The target is an archaeal transcription regulator, a PadR N-terminal domain-containing protein.

Target sequence: MEKVSPLRRLEKTLSVGNMWIYILSLAKKNGVYAYSLSEGIEKKFGFSPSRLMCYLVLYRLEAEGLIRSKFVQRRKYYFATEKGGKALREAKKHLQAIAAGL

Starting binder sequence: GKEMKIKILKIKIKIVEELMAPLLKIGNKIAKMLDELMKEIEENDDEENEKREEKIEELKKINMLIGNNGYLKLDKIEDKLEEELDEAKQ

A model of the two together, with the target as the first chain:
């Protein structure tokens, strides 16, 4: 049986529609390598974003100051900034509050 | 009537999806090129790395253009059409 339309829209919103949450989660303690984002998101969060979207969101986060790059032995890693970490914590609190009210 | 509205909306959605597909393919190719350039910089400590970084910056611009001005705009149009379709079926 096909999923109902509102549920499909919610799943899109909570997955590709807000990828910034998952990228920052992967980058908060250890840096992320851009090449591995799609695999990292799939393993931890259960969906596989396109490579186009991975780079698009990564570069948007960088432009907004939520993530920053650093070279570690010639590999470019991305780490959540303090601003990015704060945004992620607020998003988590908001999602938890919504879920608790259901 | 209602059946004609639903048929028209389904056609519009299919057209938008067909426009999005080639943008996704091009964007994924650009992402693979970015992956390869970053790997080359990691594996090589030579003077060509400056040129590789320049190519990365150009590909970054194209990725942003295709994503923001192409793919995501069409995706938003598709989202609106899907909502209209849901409403028409009610």
């Amino acid at each position: 049986m096909e999923k109902v339309s509102p549920l499909r829209r919610l799943e899109k919103t909570l997955s590709v529609g807000n990828m910034w949450i998952y990228i920052l989660s992967l980058a908060k303690k250890n840096g992320v390598y851009a090449y591995s984002l799609s695999e990292g998101i799939e393993k931890k969060f259960g969906f596989s974003p396109s490579r186009l979207m991975c780079y698009l969101v990564l570069y948007r986060l960088e432009a907004e100051g939520l993530i920053r790059s650093k070279f570690v032995q010639r590999r470019k890693y991305y780490f959540a900034t303090e601003k990015g970490g704060k945004a992620l914590r607020e998003a988590k609190k908001h999602l938890q509050a919504i879920a608790a009210g259901l | 009537g209602k059946e004609m509205k639903i048929k028209i909306l389904k056609i519009k959605i299919k057209i938008v999806e067909e426009l999005m597909a080639p943008l996704l393919k091009i964007g994924n190719k650009i992402a693979k090129m970015l992956d390869e350039l970053m790997k080359e910089i990691e594996e090589n400590d030579d003077e060509e790395n400056e040129k590789r970084e320049e190519k990365i910056e150009e590909l970054k611009k194209i990725n942003m253009l295709i994503g923001n001005n192409g793919y995501l705009k069409l995706d938003k149009i598709e989202d609106k059409l899907e909502e209209e379709l849901d409403e028409a079926k009610q």

All structures and effects on binding described here are computed predictions, and none has been measured.

## Trial 1: Position 64

With methionine 64 changed to lysine, the binder is predicted to hold the target more loosely than the starting sequence, which remains the working design. Both side chains lie against target Tyr59 from the binder's second helix. Binder Glu42 gains a hydrogen bond to target Tyr35, but binder Lys60 loses its salt bridge to target Glu62. An added positive charge may be unwelcome beside Lys60.

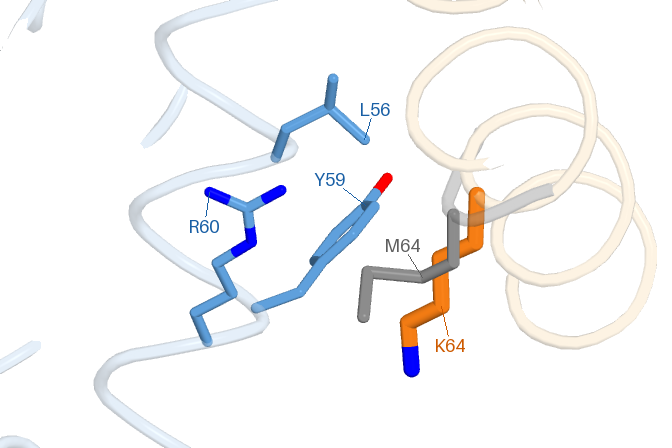
Methionine 64 to lysine, with the old side chain gray, the new one orange, and target Leu56, Tyr59 and Arg60 blue. Dashes in these pictures mark polar contacts in a single prediction; a bond that most other predictions lack is treated as absent in the text.

## Trial 2: Positions 63 and 68

Predicted binding is greatly improved by mutating asparagine 63 to leucine and asparagine 68 to phenylalanine. The two asparagines only graze a largely hydrophobic target helix. Leu63 now rests on target Leu52 and Tyr55, and Phe68 on target Leu56 and Arg60, while binder Met38, Lys39 and Glu42 gain contacts with target Tyr35. Burial of nonpolar surface probably explains the gain, though this trial cannot divide the credit. Both mutations enter the working design.

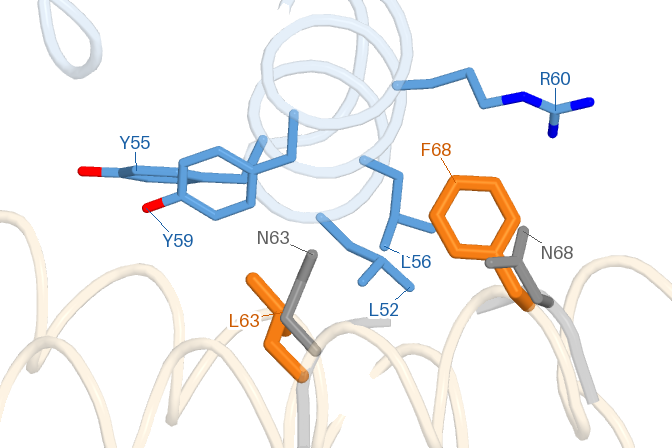
Asparagine 63 to leucine and asparagine 68 to phenylalanine, with target Leu52, Tyr55, Leu56, Tyr59 and Arg60.

## Trial 3: Position 72

Leucine 72 to glycine makes a much worse binder in the prediction and is discarded. Leu72 covers target Met53 and Leu56, whereas glycine keeps no lasting contact. In the binder's first helix, Leu24 and Asn28 also let go of target Leu52. Glycine likely both uncovers a hydrophobic patch and loosens its own helix.

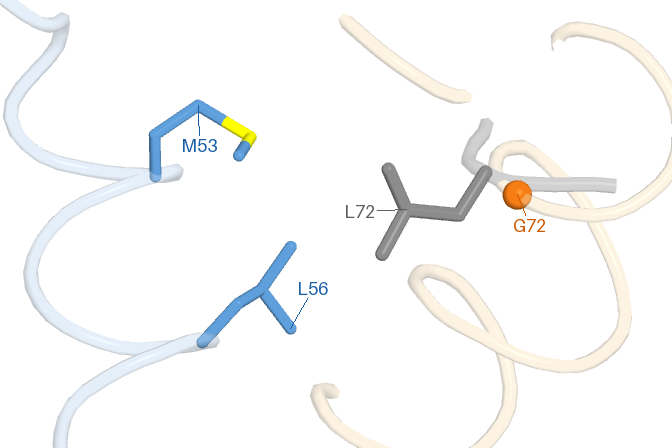
Leucine 72 to glycine, beside target Met53 and Leu56.

## Trial 4: Positions 35 and 63

For aspartate 35 to methionine with leucine 63 to glycine, the computed binding outlook is strongly negative, and neither is kept. In the working design, Asp35 touches target Tyr35, pairs with target Arg51 and hydrogen-bonds to target Tyr55, while Leu63 covers target Leu52 and Tyr55. The variant cannot be placed reliably, plausibly because it gives up polar and hydrophobic anchors at once.

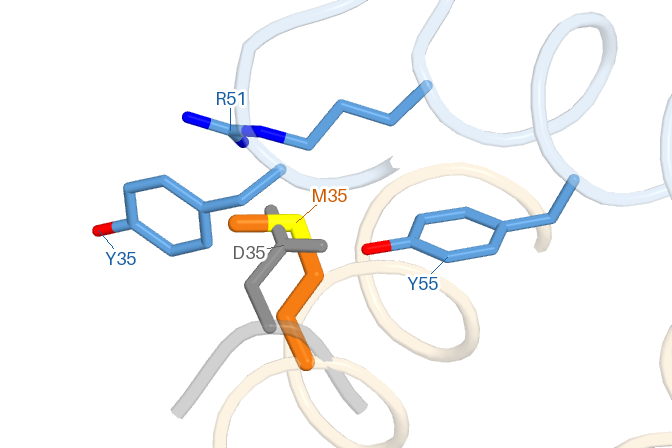
Aspartate 35 to methionine, with target Tyr35, Arg51 and Tyr55.

## Trial 5: Positions 39 and 64

The variant combining lysine 39 to tyrosine and methionine 64 to leucine is expected to show weaker binding than the working design and is set aside. Leu64 meets target Tyr59 as methionine does, but Tyr39 fails to keep the lysine's contact with target Tyr35. Binder Glu42 also stops leaning on that ring, and binder Asn44 and Asp45 lose polar links to target Arg74. These losses point toward position 39 without proving it responsible.

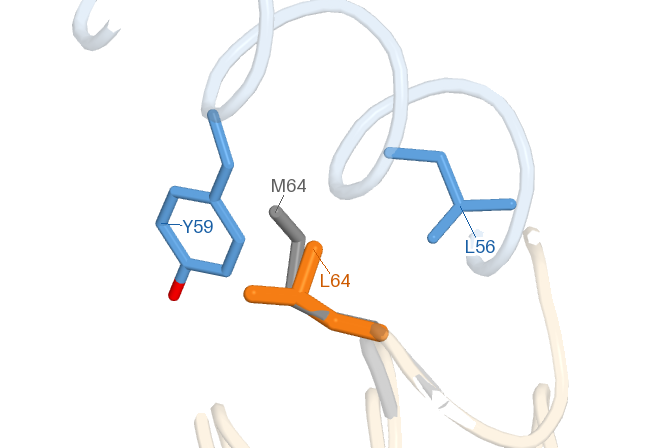
Methionine 64 to leucine, near target Leu56 and Tyr59.

## Trial 6: Position 42

Against the working design, glutamate 42 to tryptophan gives weaker predicted binding, so glutamate stays. Near the end of the first helix, Glu42 forms a salt bridge with target Arg75 and a hydrogen bond with target Tyr35. Tryptophan still touches Arg75 and keeps a backbone hydrogen bond to target Arg74, but its bulk apparently cannot replace those side-chain bonds.

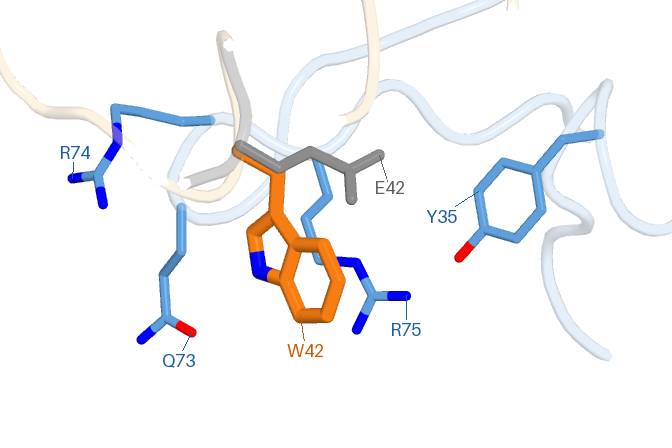
Glutamate 42 to tryptophan, with target Tyr35, Gln73, Arg74 and Arg75.

## Trial 7: Position 28

With asparagine 28 mutated to aspartate, the binder is predicted to hold the target about as tightly as before, and the change is not adopted. From the first helix, Asn28 hydrogen-bonds to the target backbone at Leu52, and Asp28 reaches it at both Arg51 and Leu52. Either short hydrogen-bond acceptor seems to serve.

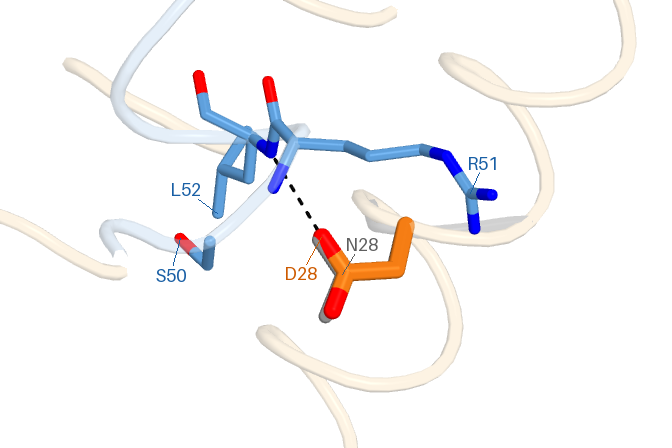
Asparagine 28 to aspartate, beside target Ser50, Arg51 and Leu52.

## Trial 8: Position 42

Modelled binding is severely impaired by glutamate 42 to arginine, which is rejected. The backbone hydrogen bond to target Arg74 survives, but a positive charge now sits beside target Arg75 in place of the salt bridge. Binder residues 38, 39 and 42 all lose contact with target Tyr35. Charge repulsion may explain why arginine costs more than tryptophan.

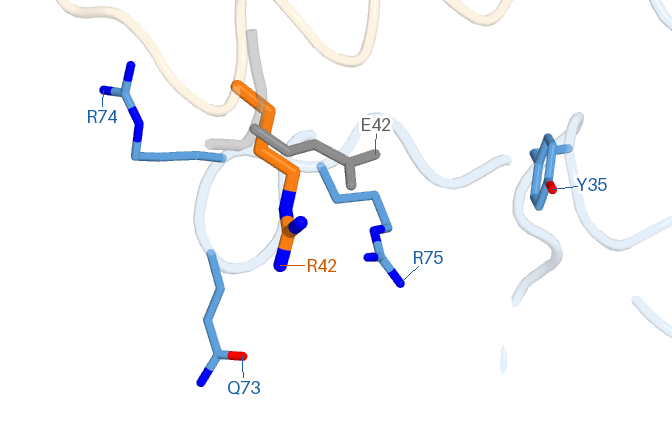
Glutamate 42 to arginine, with target Tyr35, Gln73, Arg74 and Arg75.

## Trial 9: Position 44

Asparagine 44 to glutamine brings essentially no change in predicted binding, and asparagine is retained. In the loop between the binder's helices, Asn44 makes a backbone hydrogen bond with target Arg74, which Gln44 scarcely reaches. That bond appears to contribute little on its own.

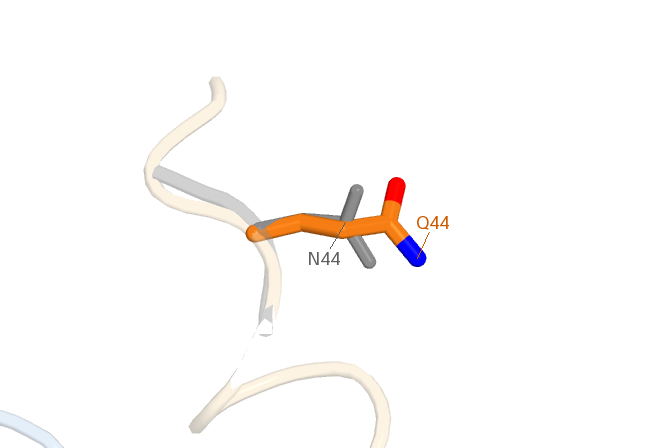
Asparagine 44 to glutamine, with no target residue near enough to be drawn.

## Trial 10: Position 86

The computed outlook for aspartate 86 to leucine is negative, so the working design stands. Toward the end of the second helix, Asp86 hydrogen-bonds to target Ser5 and forms a salt bridge with target Arg9. Leucine merely rests against Ser5, and the first helix loses contacts with target Tyr35. This polar site seems to suit a carboxylate better than a hydrocarbon.

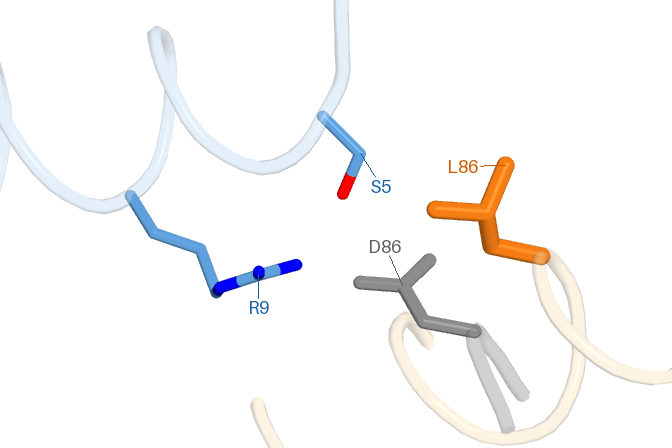
Aspartate 86 to leucine, next to target Ser5 and Arg9.

## Trial 11: Position 60

The lysine 60 to tryptophan variant is expected to bind more weakly than the working design and is dropped. Lys60 lies along target Tyr59 and pairs with target Glu62. Tryptophan trades that salt bridge for contact with target Tyr55, while binder Met38 and Glu42 lose target Tyr35. The large ring may gain local packing by unsettling the first helix.

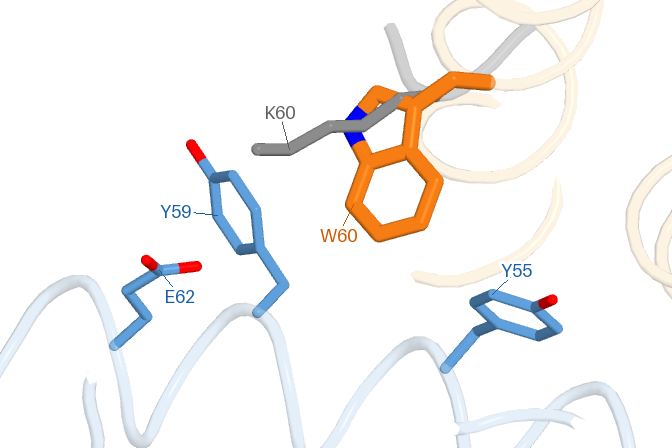
Lysine 60 to tryptophan, with target Tyr55, Tyr59 and Glu62.

## Trial 12: Positions 63 and 64

Compared with the working design, leucine 63 to tyrosine with methionine 64 to arginine gives far weaker predicted binding, and neither goes forward. The original pair covers target Leu52, Tyr55 and Tyr59. No trustworthy arrangement emerges for the variant, so crowding by tyrosine and a poorly accommodated arginine charge remain conjectures.

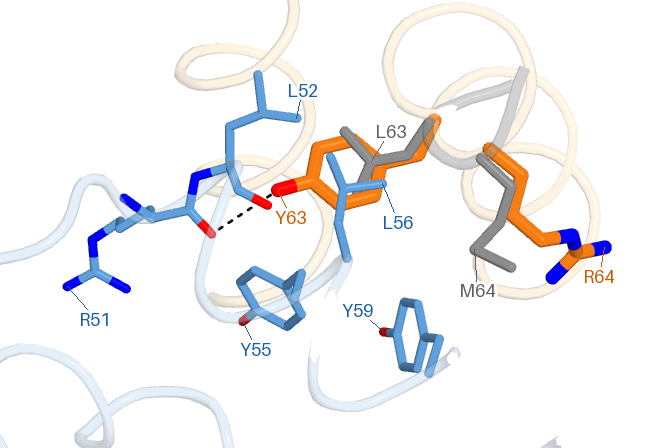
Leucine 63 to tyrosine and methionine 64 to arginine, with target Arg51, Leu52, Tyr55, Leu56 and Tyr59.

## Trial 13: Position 34

With leucine 34 mutated to methionine, the binder is predicted to grip the target more tightly, and this becomes the working design. Both residues meet target Tyr55 from the first helix. Elsewhere, binder Tyr71 gains contact with target Met53, and binder Lys60 loses its salt bridge to target Glu62. The flexible, unbranched methionine may fit the ring better, but the contacts offer no clear explanation.

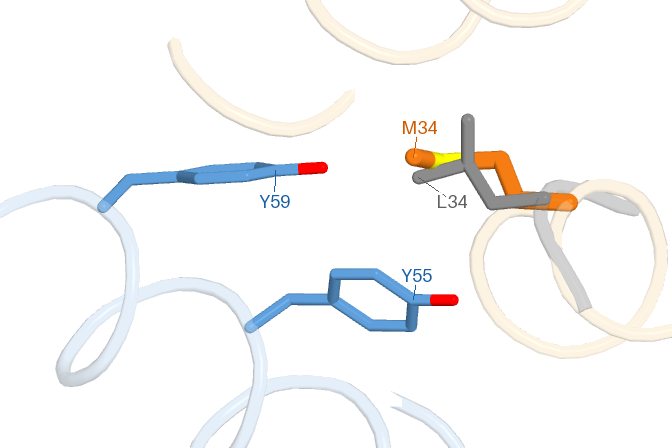
Leucine 34 to methionine, beside target Tyr55 and Tyr59.

## Trial 14: Positions 31 and 68

Predicted binding is badly impaired by alanine 31 to glutamate together with phenylalanine 68 to leucine, and both are discarded. Ala31 sits against target Arg51 and Tyr55, and Phe68 against target Leu56 and Arg60. The variant's placement is uncertain. A longer, charged side chain may not fit the alanine's space, although the two effects are not separated.

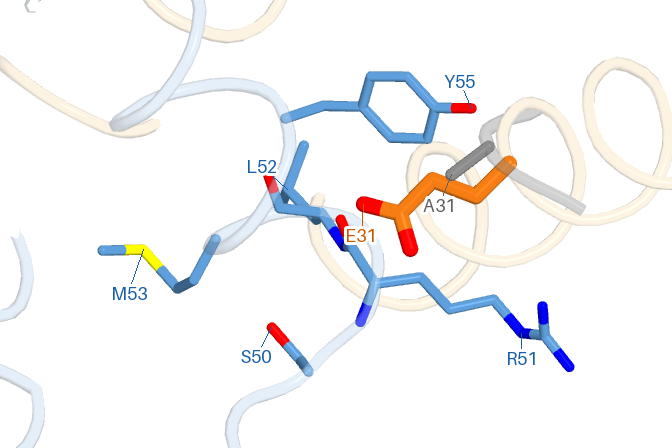
Alanine 31 to glutamate, overlaid on the working design's pose, with target Ser50, Arg51, Leu52, Met53 and Tyr55.

## Trial 15: Position 35

Aspartate 35 to tryptophan yields a worse binder as modelled and is not kept. Tryptophan lies against target Tyr33 and Tyr35 but forfeits the aspartate's salt bridge to target Arg51 and hydrogen bond to target Tyr55. Binder Ala31 and Met38 lose packing too. Matched polar groups seem more valuable here than aromatic surface.

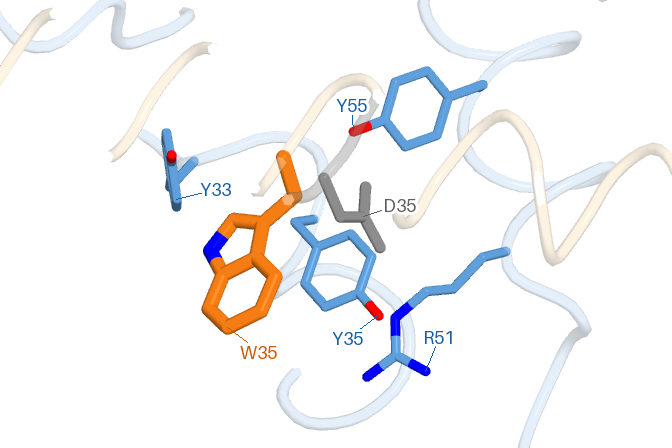
Aspartate 35 to tryptophan, with target Tyr33, Tyr35, Arg51 and Tyr55.

## Trial 16: Positions 27 and 45

For glycine 27 to isoleucine with aspartate 45 to glutamate, the predicted outlook is sharply negative, and the pair is rejected. In the loop, Glu45 preserves the aspartate's packing and salt bridge with target Arg74. Ile27 presses on target Leu52, which glycine only brushes, while binder Leu24 loses that residue and binder Asn28 loses its bonds to the target backbone. Bulk at position 27 may wedge the first helix away.

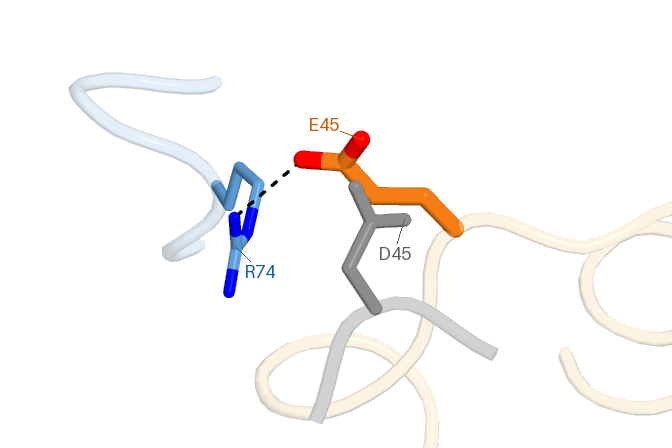
Aspartate 45 to glutamate, beside target Arg74.

## Trial 17: Positions 27 and 42

The variant with glycine 27 to lysine and glutamate 42 to glutamine is expected to show much weaker binding than the working design and is set aside. Like isoleucine, Lys27 contacts target Leu52 while binder Leu24 and Asn28 lose their hold, again suggesting crowding. Gln42 still touches target Arg75 but lacks the salt bridge, as well as the hydrogen bond to target Tyr35. Both mutations could contribute.

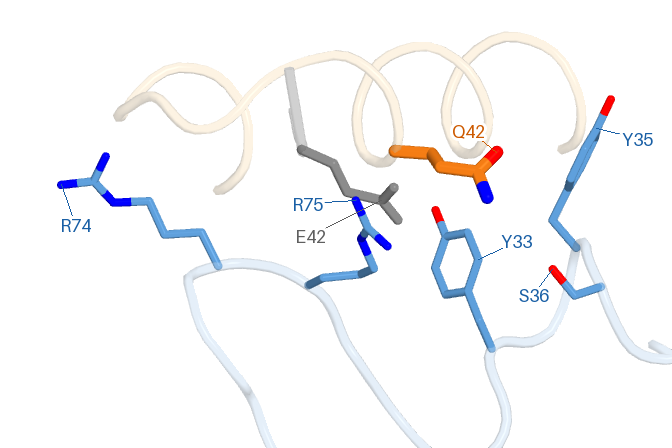
Glutamate 42 to glutamine, with target Tyr33, Tyr35, Ser36, Arg74 and Arg75.

## Trial 18: Positions 64 and 68

Against the working design, methionine 64 to leucine with phenylalanine 68 to asparagine is roughly equivalent in predicted binding and is not adopted. Leu64 maintains contact with target Tyr59, whereas Asn68 leaves target Arg60 and only skims target Leu56. Binder Met34 and Met38 gain contacts with target Tyr59 and Ala34, respectively. Unless such changes compensate, Phe68 is dispensable, which suggests that Leu63 supplies most of the gain in trial 2.

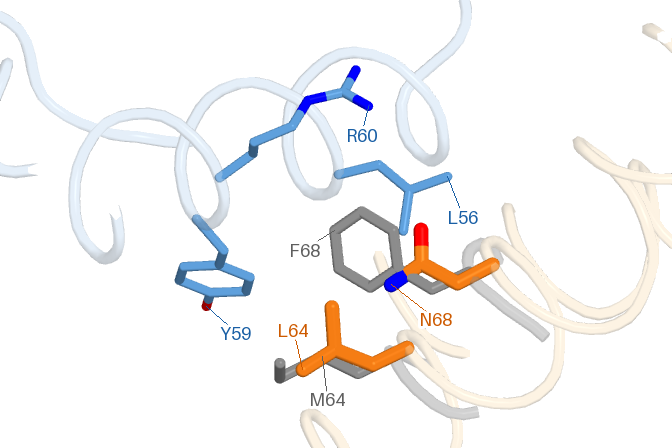
Methionine 64 to leucine and phenylalanine 68 to asparagine, with target Leu56, Tyr59 and Arg60.

## Trial 19: Positions 31 and 63

After mutation of alanine 31 to phenylalanine and leucine 63 to glutamine, the binder is predicted to hold the target far more loosely, and neither change is kept. Ala31 and Leu63 both meet target Tyr55, one from each helix. The variant has no dependable modelled fit, perhaps because it puts a large ring in a small space and a polar amide on a hydrophobic patch.

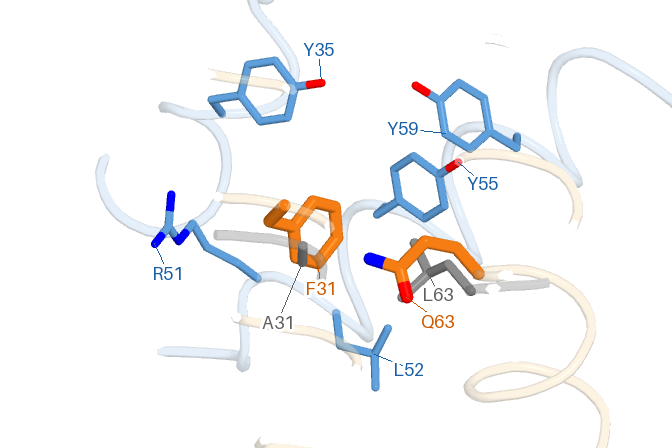
Alanine 31 to phenylalanine and leucine 63 to glutamine, with target Tyr35, Arg51, Leu52, Tyr55 and Tyr59.

## The resulting design

The best design comes from trial 13 and is predicted to bind far better than the start. It carries leucine 34 to methionine, asparagine 63 to leucine and asparagine 68 to phenylalanine.

Final binder sequence: GKEMKIKILKIKIKIVEELMAPLLKIGNKIAKMMDELMKEIEENDDEENEKREEKIEELKKILMLIGFNGYLKLDKIEDKLEEELDEAKQ

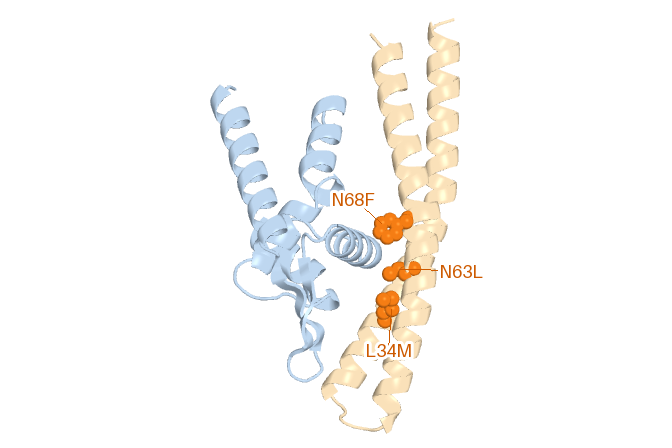
The whole final complex, with the target pale blue, the binder pale orange and the side chains that differ from the start as orange spheres.

The predictions favor a binder that covers target Leu52, Met53, Tyr55, Leu56 and Tyr59 with nonpolar side chains, notably leucines at binder positions 63 and 72 and methionine at 34. Position 64 appears to accept methionine or leucine more readily than a positive charge, and an aromatic ring at 68 seems optional. Where the first helix passes target Arg51 and Leu52, the preference is for a short hydrogen-bond acceptor at 28 and probably for small residues at 27 and 31, though those two are tested only in paired mutations.

Around this core, the predictions favor acidic binder residues facing target arginines: Asp35 for Arg51, Glu42 for Arg75 and Asp86 for Arg9. Binder Asp75 and Asp79 likewise pair with target Lys12 but remain untested. The changes to avoid are glycine in place of the core leucines, a positive charge at 42, and large hydrophobic residues in place of the charged side chains at 35, 42, 60 and 86.